# Fitting an antibody to the surface of HPr

Let's begin with a methionine. It sits on a helix of our target, the phosphocarrier protein HPr from Bacillales, and both chains of our antibody Fv close around it. Every structure and binding effect here is a model prediction, so experiments might tell a different story.

Here is the target: MIEKKVVVGLPHGLHARPAANFVKLATTFKSEIKLVKNEKEANGKSIMGVMASAIAKGDEISLVANGVDEAEAIAALEKVLLEEE

And here is the starting design: VH: DVQLQESGPSLVKPSQTLSLTCSVTGDSISKDYFSWIRKFPGNRLEYMGYVNYDGITHYNPSLKSRISITRDTSKNQYYLDLNSVTTEDTATYYCANVDLDYWGQGTLVTVSA VL: DIVLTQSPATLSVTPGNSVSLSCRASQSVLILLHWYQQKSHESPRLLIKAADERESGIPSRFSGSGSGTDFTLSINSVETEDFGMYFCQQALYIPVTFGGGTKLEIK

Modelled complex:
């Protein structure tokens, strides 16, 4: 299990299209994926959970991956949250 | 464990507002958010929407002009208001957590003159 | 909206026999397809999440498979407690949507 704190760089946060993109990418990994904000956990493979977390630009959140490909998952998903190319 | 219980009137007249309450109890209620779902006669299920702890909502576009979901965090209660109902809104209404892992027992609401 | 088509609409089975229930999505939902059971006078109960992940407390006779557009719920050696409705739900696209259900009944 890897936990990494990320300051979200997405200009409009993790909503609608960015949320769908995050969930699609998270689903390609076998690891369990979680987003944690203010002690509230969201399933990173759940579109409703991710949207309901209301993660905004500048939020510090924890990205958690647990599974056989957890390192790859963290690396890829962190880039999405940072708005990296 | 978390328990969910829907309550409200079982009969509503057309053009009125359908108002339901979801009462939430249990050890994990502070870590979750809640949704409303309905099941029509004939077994068609429809996701209606959610509200998070900040009051941010998401509604099914098919309902967004008529639906309001609110909450009272001090009572651990979540509310559904559906305006201007017709007989087509007759359904069993459920609350559930946002991921739909666990559901209340449901309450049948009939819309009839 | 994503349409989920479940077949057959009704499945009659003698307890002890095995069955498969089908769910087809109108476009790929990857593996984000969940299965629910709803018995008479009960609320829906999550059985399988993410196509093949059995929920805690669900008997091992239940299993799920599939990806993309075609998904299957299998029940090996059906027991009398298994009769009821079964729904699939896609969890990739907003709004999340459900299939029309398959009724599992005693033959």
């Amino acid at each position: 299990m890897i936990e990494k704190k990320v300051v979200v760089g997405l200009p409009h946060g993790l909503h609608a299209r960015p949320a769908a993109n995050f969930v699609k990418l998270a689903t390609t990994f076998k690891s369990e994926i979680k987003l944690v904000k203010n002690e509230k956990e969201a399933n990173g493979k759940s579109i409703m959970g991710v949207m309901a977390s209301a993660i905004a630009k500048g939020d510090e959140i924890s990205l958690v991956a647990n599974g056989v490909d957890e390192a790859e998952a963290i690396a890829a998903l962190e880039k999405v949250l940072l708005e990296e190319e | 464990d978390v328990q969910l219980q829907e309550s409200g009137p079982s009969l509503v007249k057309p053009s009125q507002t359908l108002s339901l309450t979801c009462s939430v109890t249990g050890d994990s209620i502070s870590k979750d958010y809640f949704s409303w779902i309905r099941k029509f006669p004939g077994n068609r299920l429809e996701y209606m929407g959610y509200v998070n702890y900040d009051g941010i909502t998401h509604y099914n576009p098919s309902l967004k002009s008529r639906i309001s979901i609110t909450r009272d965090t001090s009572k651990n209660q979540y509310y559904l208001d559906l305006n201007s109902v017709t007989t087509e809104d007759t359904a069993t209404y459920y609350c559930a957590n946002v991921d739909l892992d666990y559901w209340g027992q449901g309450t049948l609401v009939t819309v009839s003159a | 909206d994503i349409v989920l088509t479940q077949s057959p609409a009704t499945l009659s089975v003698t307890p002890g026999n095995s069955v498969s229930l089908s769910c087809r999505a109108s476009q790929s939902v990857l593996i984000l397809l969940h299965w629910y059971q709803q018995k008479s006078h009960e609320s829906p109960r999550l059985l399988i999440k993410a196509a093949d992940e059995r929920e805690s407390g669900i008997p091992s006779r239940f299993s799920g498979s599939g990806s993309g557009t075609d998904f299957t719920l299998s029940i090996n050696s059906v027991e009398t407690e298994d009769f009821g409705m079964y729904f699939c739900q896609q969890a990739l696209y907003i709004p999340v949507t459900f299939g029309g259900g398959t009724k599992l009944e005693i033959k």

Antibody residues carry HC for heavy chain or LC for light chain, numbered sequentially along each. Unlabelled residues, like our methionine, Met48, belong to HPr. Each variant builds on the best design so far.

## The Ser46 loop and the Ala52 patch

We start with HC p.Asp99Val, in CDR-H3, where the aspartate hydrogen-bonds to Ser46. Carrying it, the antibody is predicted to bind far worse than the starting design. No reliable pose emerges, plausibly because valine cannot supply that bond.

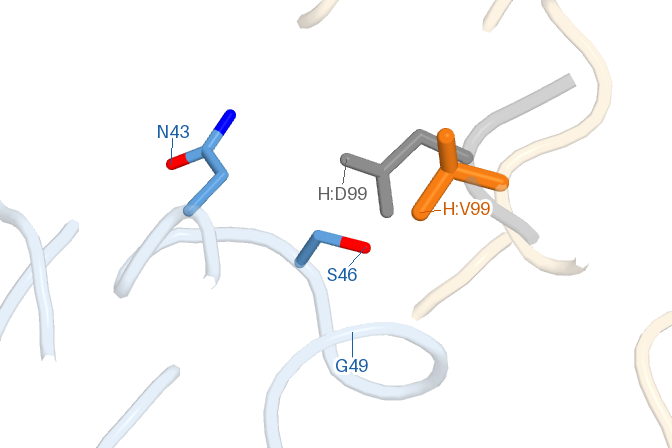
Here is HC p.Asp99Val, with the old side chain gray, the new one orange, and target Asn43, Ser46 and Gly49 blue. Only one of the repeated predictions is pictured each time, with dashes for its possible hydrogen bonds; the text follows the consensus of the predictions, so the two can differ.

Now take HC p.Tyr33Asp with LC p.Leu92Arg. The tyrosine rests on Lys40 and Ala52, the leucine on Lys24. Predicted binding is far looser than at the start, with no settled pose. Arginine beside a lysine may be repelled, but we cannot separate the mutations.

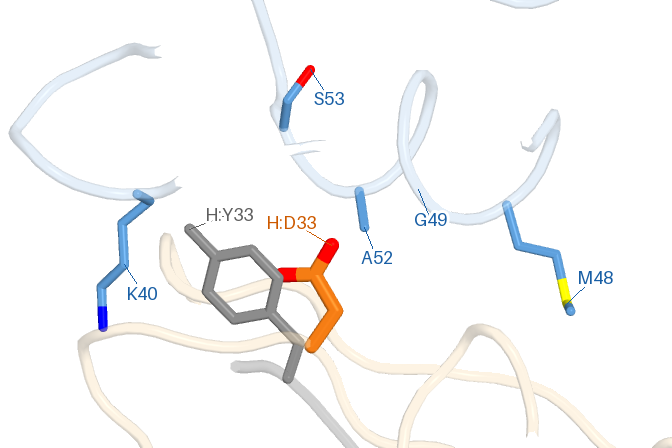
HC p.Tyr33Asp is overlaid on the earlier pose near Lys40 and Ala52.

Next come HC p.Asp32Gln, p.Asn52Phe and p.Asp99Asn, with LC p.Leu92Met. HC Asp32 has no steady partner, HC Asn52 bonds to Ala52's backbone, and the others meet Ser46 and Lys24. Computationally, this variant binds very unfavorably compared with the start. Its pose is uncertain, perhaps because hydrogen-bonding side chains are disturbed together.

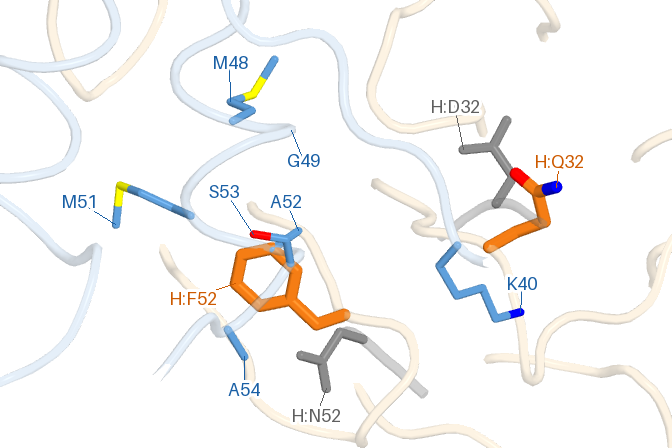
HC p.Asn52Phe and p.Asp32Gln are overlaid on the earlier pose near Lys40 and Ala52.

Consider HC p.Tyr33Ser alone, removing the CDR-H1 ring from Lys40 and Ala52. The predicted verdict is an improved binder, and we keep it. Serine only grazes Ala52, but HC Asp54 gains a salt bridge to Lys40, and LC Tyr93 a hydrogen bond to Lys24. The smaller side chain may give Lys40 room to reach its acidic partner.

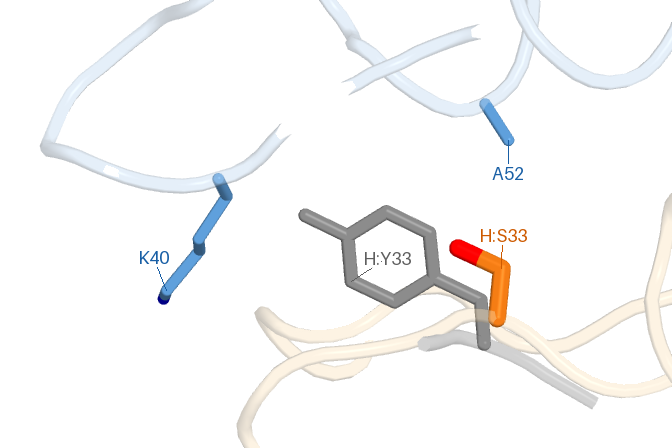
HC p.Tyr33Ser appears with Lys40 and Ala52.

## The Lys24 helix and Met48

HC p.Tyr53Leu and p.Asp54Gln change partners of Lys40, while LC p.Leu30Trp and p.Leu92Asp change partners of Lys24. With all four, the antibody is expected to rank far below the best design so far. Tryptophan spreads across Lys24, Thr27 and Thr28, but the Lys40 salt bridge disappears, and LC positions 92 and 93 release Lys24. Those losses probably outweigh the added packing.

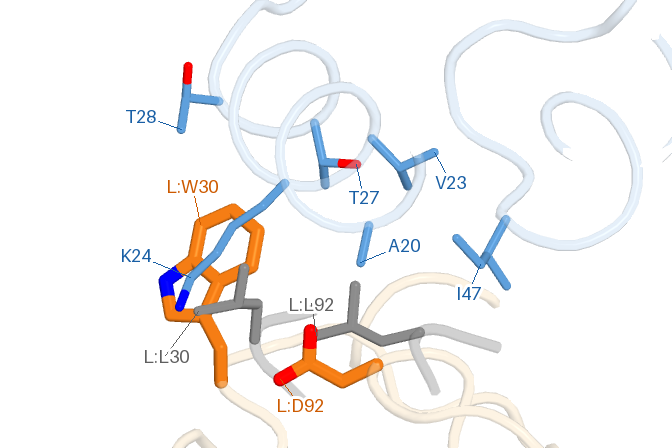
LC p.Leu30Trp and p.Leu92Asp appear with Lys24, Thr27 and Thr28.

In CDR-L3, LC p.Ala91Gly trims a residue brushing Ile47, and LC p.Ile94Ala trims one lying against Ile47 and Met48. This variant shows improved predicted binding, so both mutations stay. LC Ala94 and HC His58 now meet Met51. Less bulk may let the surfaces settle together, though neither mutation is tested alone.

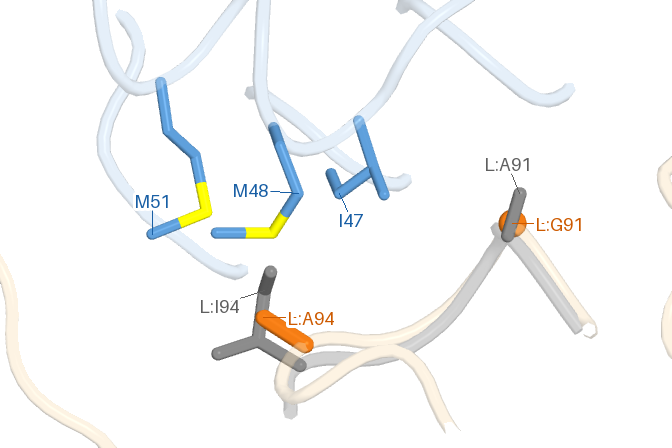
LC p.Ile94Ala and p.Ala91Gly appear with Ile47, Met48 and Met51.

Now combine HC p.His58Tyr and p.Val98Ile with LC p.Leu30Phe and p.Ile31Thr. The old residues touch Met51, Met48, Lys24 and Thr27, respectively. Carrying these, the antibody is predicted to bind better, and all four go forward. HC Tyr58 covers both methionines, and HC Ile98 reaches Met48, Gly49 and Ala52. The light chain gains packing on Ala20, Val23 and Met48, although LC Thr31 only skims Thr27 and LC Tyr93 leaves Lys24. Broader nonpolar contact is a plausible shared explanation.

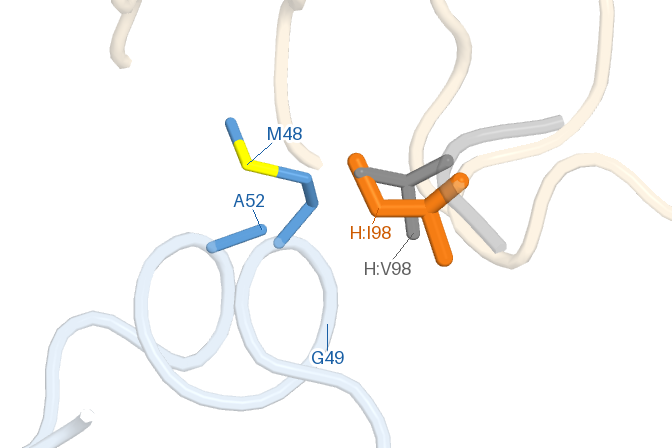
HC p.Val98Ile appears with Met48, Gly49 and Ala52.

## Polar contacts at Lys40 and Ser46

What about HC p.Tyr53Phe? This CDR-H2 tyrosine lies against Lys40 and bonds to Ser53's backbone. Predicted binding is probably indistinguishable from the best design so far, and tyrosine stays. Phenylalanine touches both residues without that bond, suggesting the hydroxyl adds little.

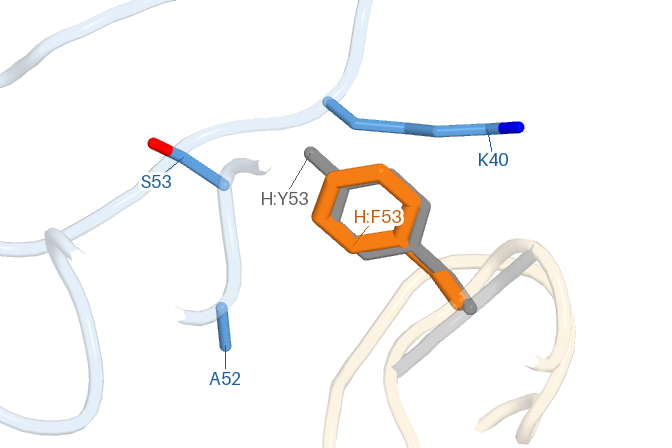
HC p.Tyr53Phe appears with Lys40, Ala52 and Ser53.

HC p.Ser30Glu and p.Tyr53Asp alter contacts with Lys40, HC p.Ser33Tyr restores the ring by Ala52, and LC p.Leu92Ile alters packing on Ala20 and Lys24. Computationally, the combination binds unfavorably compared with the best design so far. HC Asp53 forms a salt bridge to Lys40 while HC Asp54 loses its own, and the isoleucine meets Val23 and Lys24. The added charge seems merely to swap partners, and the returning ring may crowd the lysine.

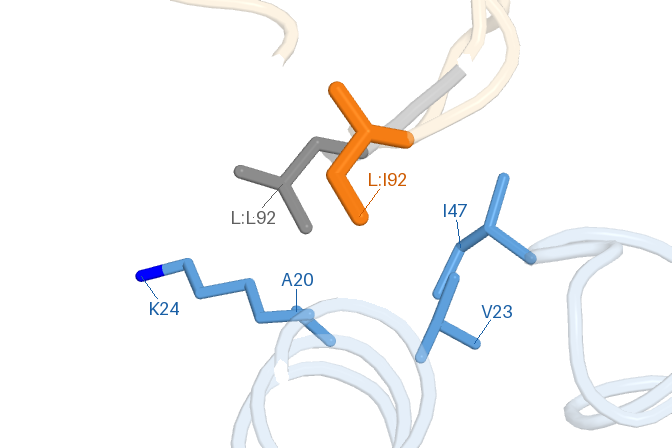
LC p.Leu92Ile appears with Ala20, Val23 and Lys24.

Take HC p.Lys31Asn, p.Ile56Phe and p.Asp99Glu with LC p.Tyr93Phe. The first two sites graze Lys40 and Ala54, the aspartate bonds to Ser46, and the tyrosine touches Ala20. The predicted verdict is an impaired binder. Glutamate bonds to both Asn43 and Ser46, yet LC Phe93 leaves Ala20 and the Lys40 salt bridge goes. An extra hydrogen bond apparently cannot compensate.

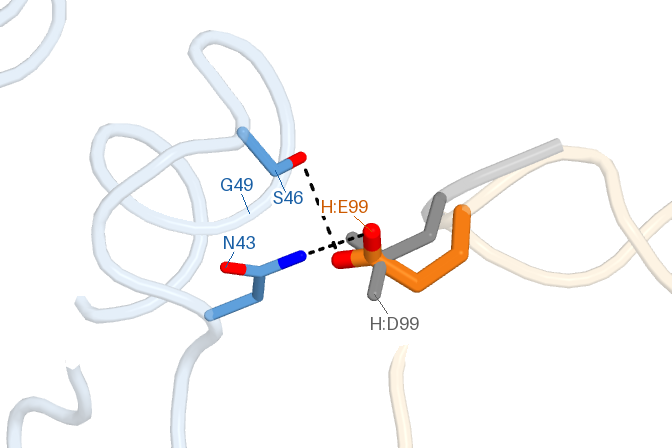
HC p.Asp99Glu appears with Asn43, Ser46 and Gly49.

HC p.Asp99Lys reverses the charge on Ser46's partner. With it, the antibody is expected to rank below the best design so far. Lysine loses the bond and only brushes Asn43. Together with the valine result, this suggests Ser46 wants a hydrogen-bond acceptor here.

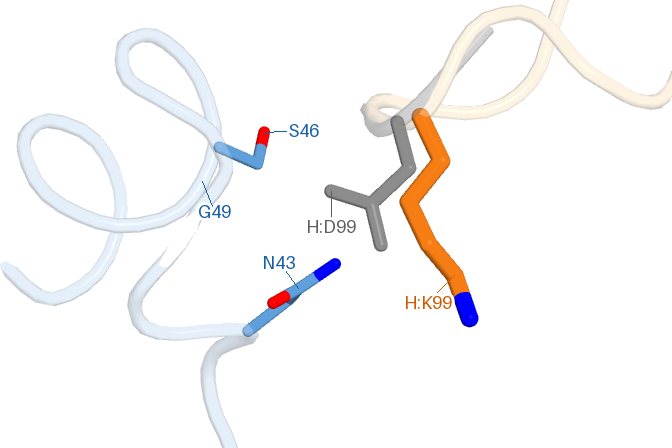
HC p.Asp99Lys appears with Asn43, Ser46 and Gly49.

## Across both helices

HC p.Asn52Leu replaces a side chain bonded to Ala52's backbone. With it come LC p.Gly91Trp, close to Val23 and Ile47, and LC p.Leu92Tyr and p.Tyr93Phe, both at contacts with Ala20. This variant shows greatly reduced predicted binding and no dependable pose. Large rings may overfill the space beside CDR-L3, and leucine cannot make asparagine's bond.

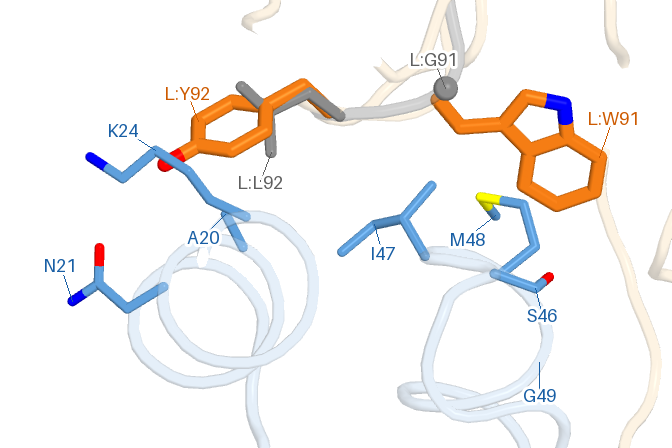
LC p.Leu92Tyr and p.Gly91Trp are overlaid on the earlier pose near Ala20, Lys24 and Ile47.

HC p.Tyr50Leu removes a ring spanning Met48, Met51 and Ala52. Alongside it, LC p.Thr31Ser, p.Leu32Glu and p.Tyr93Lys change residues facing Thr27, Val23 and Ala20. Carrying these, the antibody is predicted to bind far worse than the best design so far. The pose moves: HC Leu50 retains only Met48, LC Glu32 turns to Lys45, and the Lys40 salt bridge breaks. Lost nonpolar packing on both helices may be responsible.

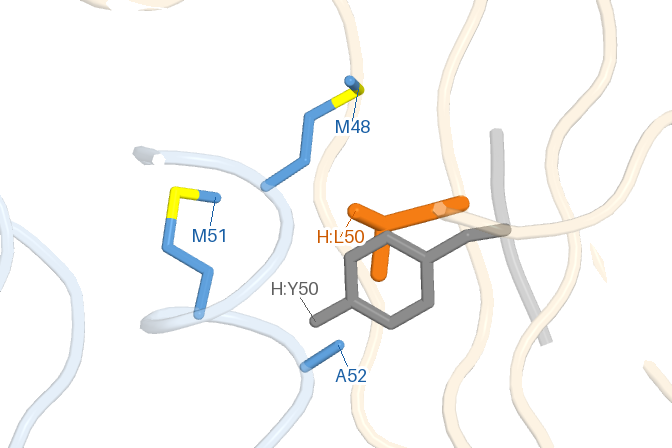
HC p.Tyr50Leu appears with Met48, Met51 and Ala52.

Next, HC p.Ser33Gln and p.Tyr53Leu change neighbors of Ala52 and Lys40, while LC p.Gly91Pro and p.Leu92Ile change neighbors of Ile47 and Lys24. Predicted binding is far looser than for the best design so far. Proline might distort CDR-L3, but without a trustworthy pose, contacts cannot tell us.

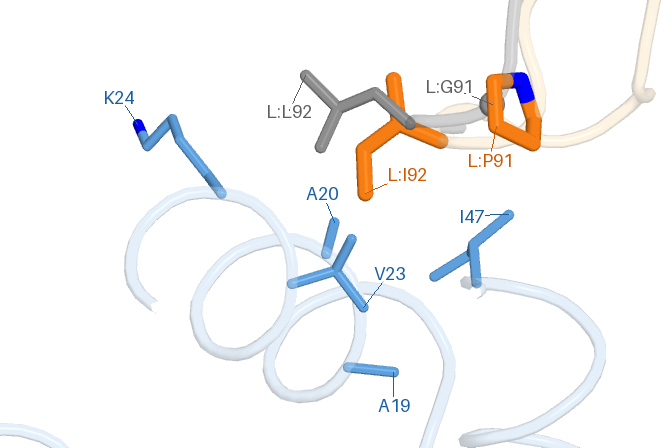
LC p.Leu92Ile and p.Gly91Pro are overlaid on the earlier pose near Ala20, Lys24 and Ile47.

## CDR-H2 and the rim

Now consider HC p.Tyr50Phe, where tyrosine bonds to the backbone of Met51 and Ala52. Computationally, it binds comparably to the best design so far, and tyrosine stays. The bonds vanish, but the ring still covers Met48, Met51 and Ala52, so packing probably matters more.

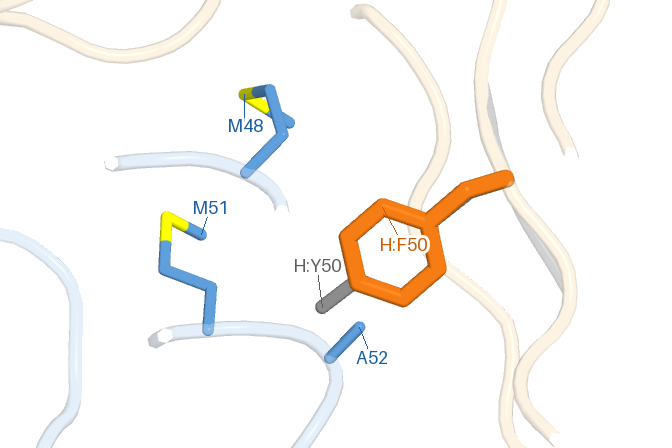
HC p.Tyr50Phe appears with Met48, Met51 and Ala52.

HC p.Asp54Glu lengthens the acid paired with Lys40. The predicted verdict is an equivalent binder, so aspartate stays. Glutamate merely grazes Asn38, and both the salt bridge and HC Ser30's bond to Lys40 go. New packing by HC Lys31 on Lys40 may compensate, but this cautions us against calling the bridge essential.

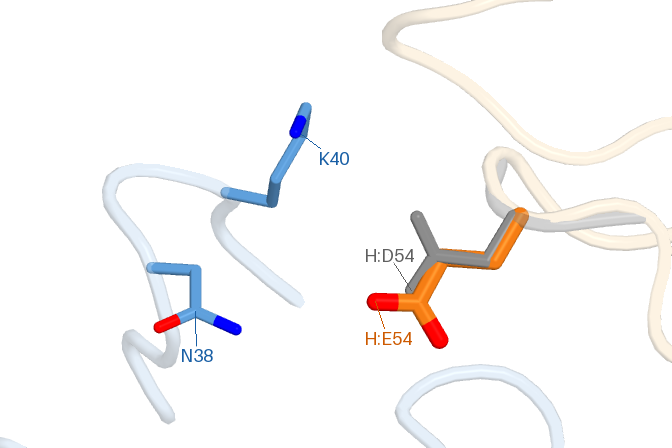
HC p.Asp54Glu appears with Asn38 and Lys40.

HC p.Ile56Val shortens a residue that just reaches Ala54. With it, the antibody is expected to rank alongside the best design so far, and isoleucine stays. Valine finds no steady partner, suggesting that contact contributes little.

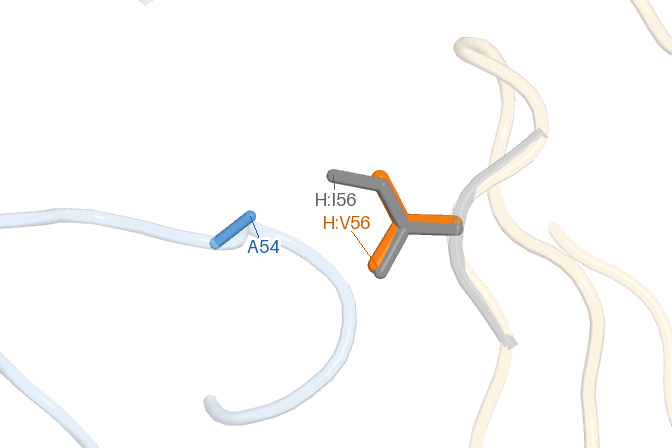
HC p.Ile56Val appears with Ala54.

Take HC p.Tyr53Glu, p.Tyr58Met and p.Asp99Glu, at contacts with Lys40, the methionines and Ser46, plus LC p.Leu32Phe, where leucine meets Val23 and Thr27. This variant shows greatly reduced predicted binding, with no convincing pose. Losing heavy-chain rings while adding light-chain bulk may spoil the fit, though we cannot assign blame.

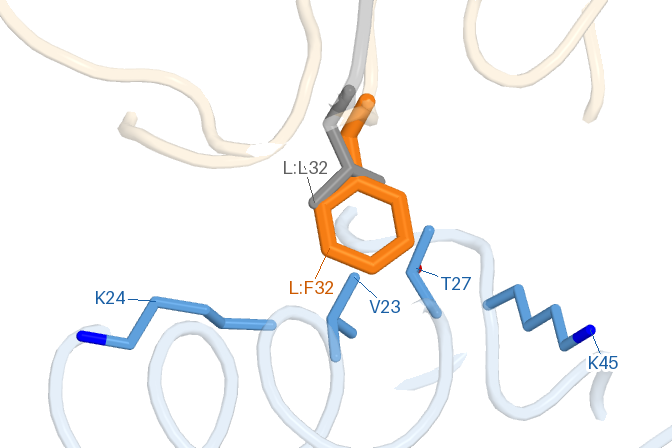
LC p.Leu32Phe is overlaid on the earlier pose near Val23, Thr27 and Lys45.

## The whole interface

The overall best design carries HC p.Tyr33Ser, p.His58Tyr and p.Val98Ile, with LC p.Leu30Phe, p.Ile31Thr, p.Ala91Gly and p.Ile94Ala. It is predicted to bind far better than the start, with a confidently modelled interface.

Here is its sequence: VH: DVQLQESGPSLVKPSQTLSLTCSVTGDSISKDSFSWIRKFPGNRLEYMGYVNYDGITYYNPSLKSRISITRDTSKNQYYLDLNSVTTEDTATYYCANIDLDYWGQGTLVTVSA VL: DIVLTQSPATLSVTPGNSVSLSCRASQSVFTLLHWYQQKSHESPRLLIKAADERESGIPSRFSGSGSGTDFTLSINSVETEDFGMYFCQQGLYAPVTFGGGTKLEIK

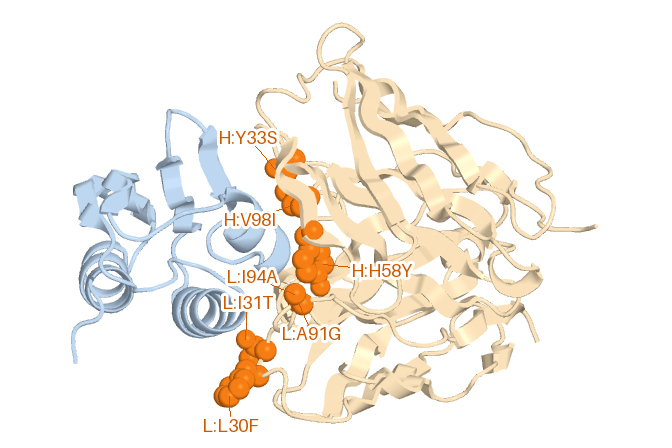
The whole complex shows HPr in pale blue and the antibody in pale orange, with side chains changed from the start as orange spheres.

So what does HPr want? The predictions favor nonpolar cover over Met48, Met51 and Ala52: rings at HC 50 and 58 and isoleucine at HC 98, supported by HC Tyr47 and LC Val96. Along the Lys24 helix, they favor hydrophobic residues at LC 30, 32 and 92. They also favor leaving room, with small residues at HC 33, LC 91 and LC 94. Several of these preferences rest on grouped mutations.

Among polar contacts, the clearest preference is aspartate at HC 99, facing Ser46. The best design also keeps HC Asn52 on Ala52's backbone, and a ring at HC 53 and an acid at HC 54 near Lys40, although the salt bridge and the hydroxyls at HC 50 and 53 each look dispensable.

The predictions argue against valine or lysine at HC 99 and, more tentatively, against charge at LC 32 or 92, bulk or proline at LC 91, and stripping the rings from CDR-H2.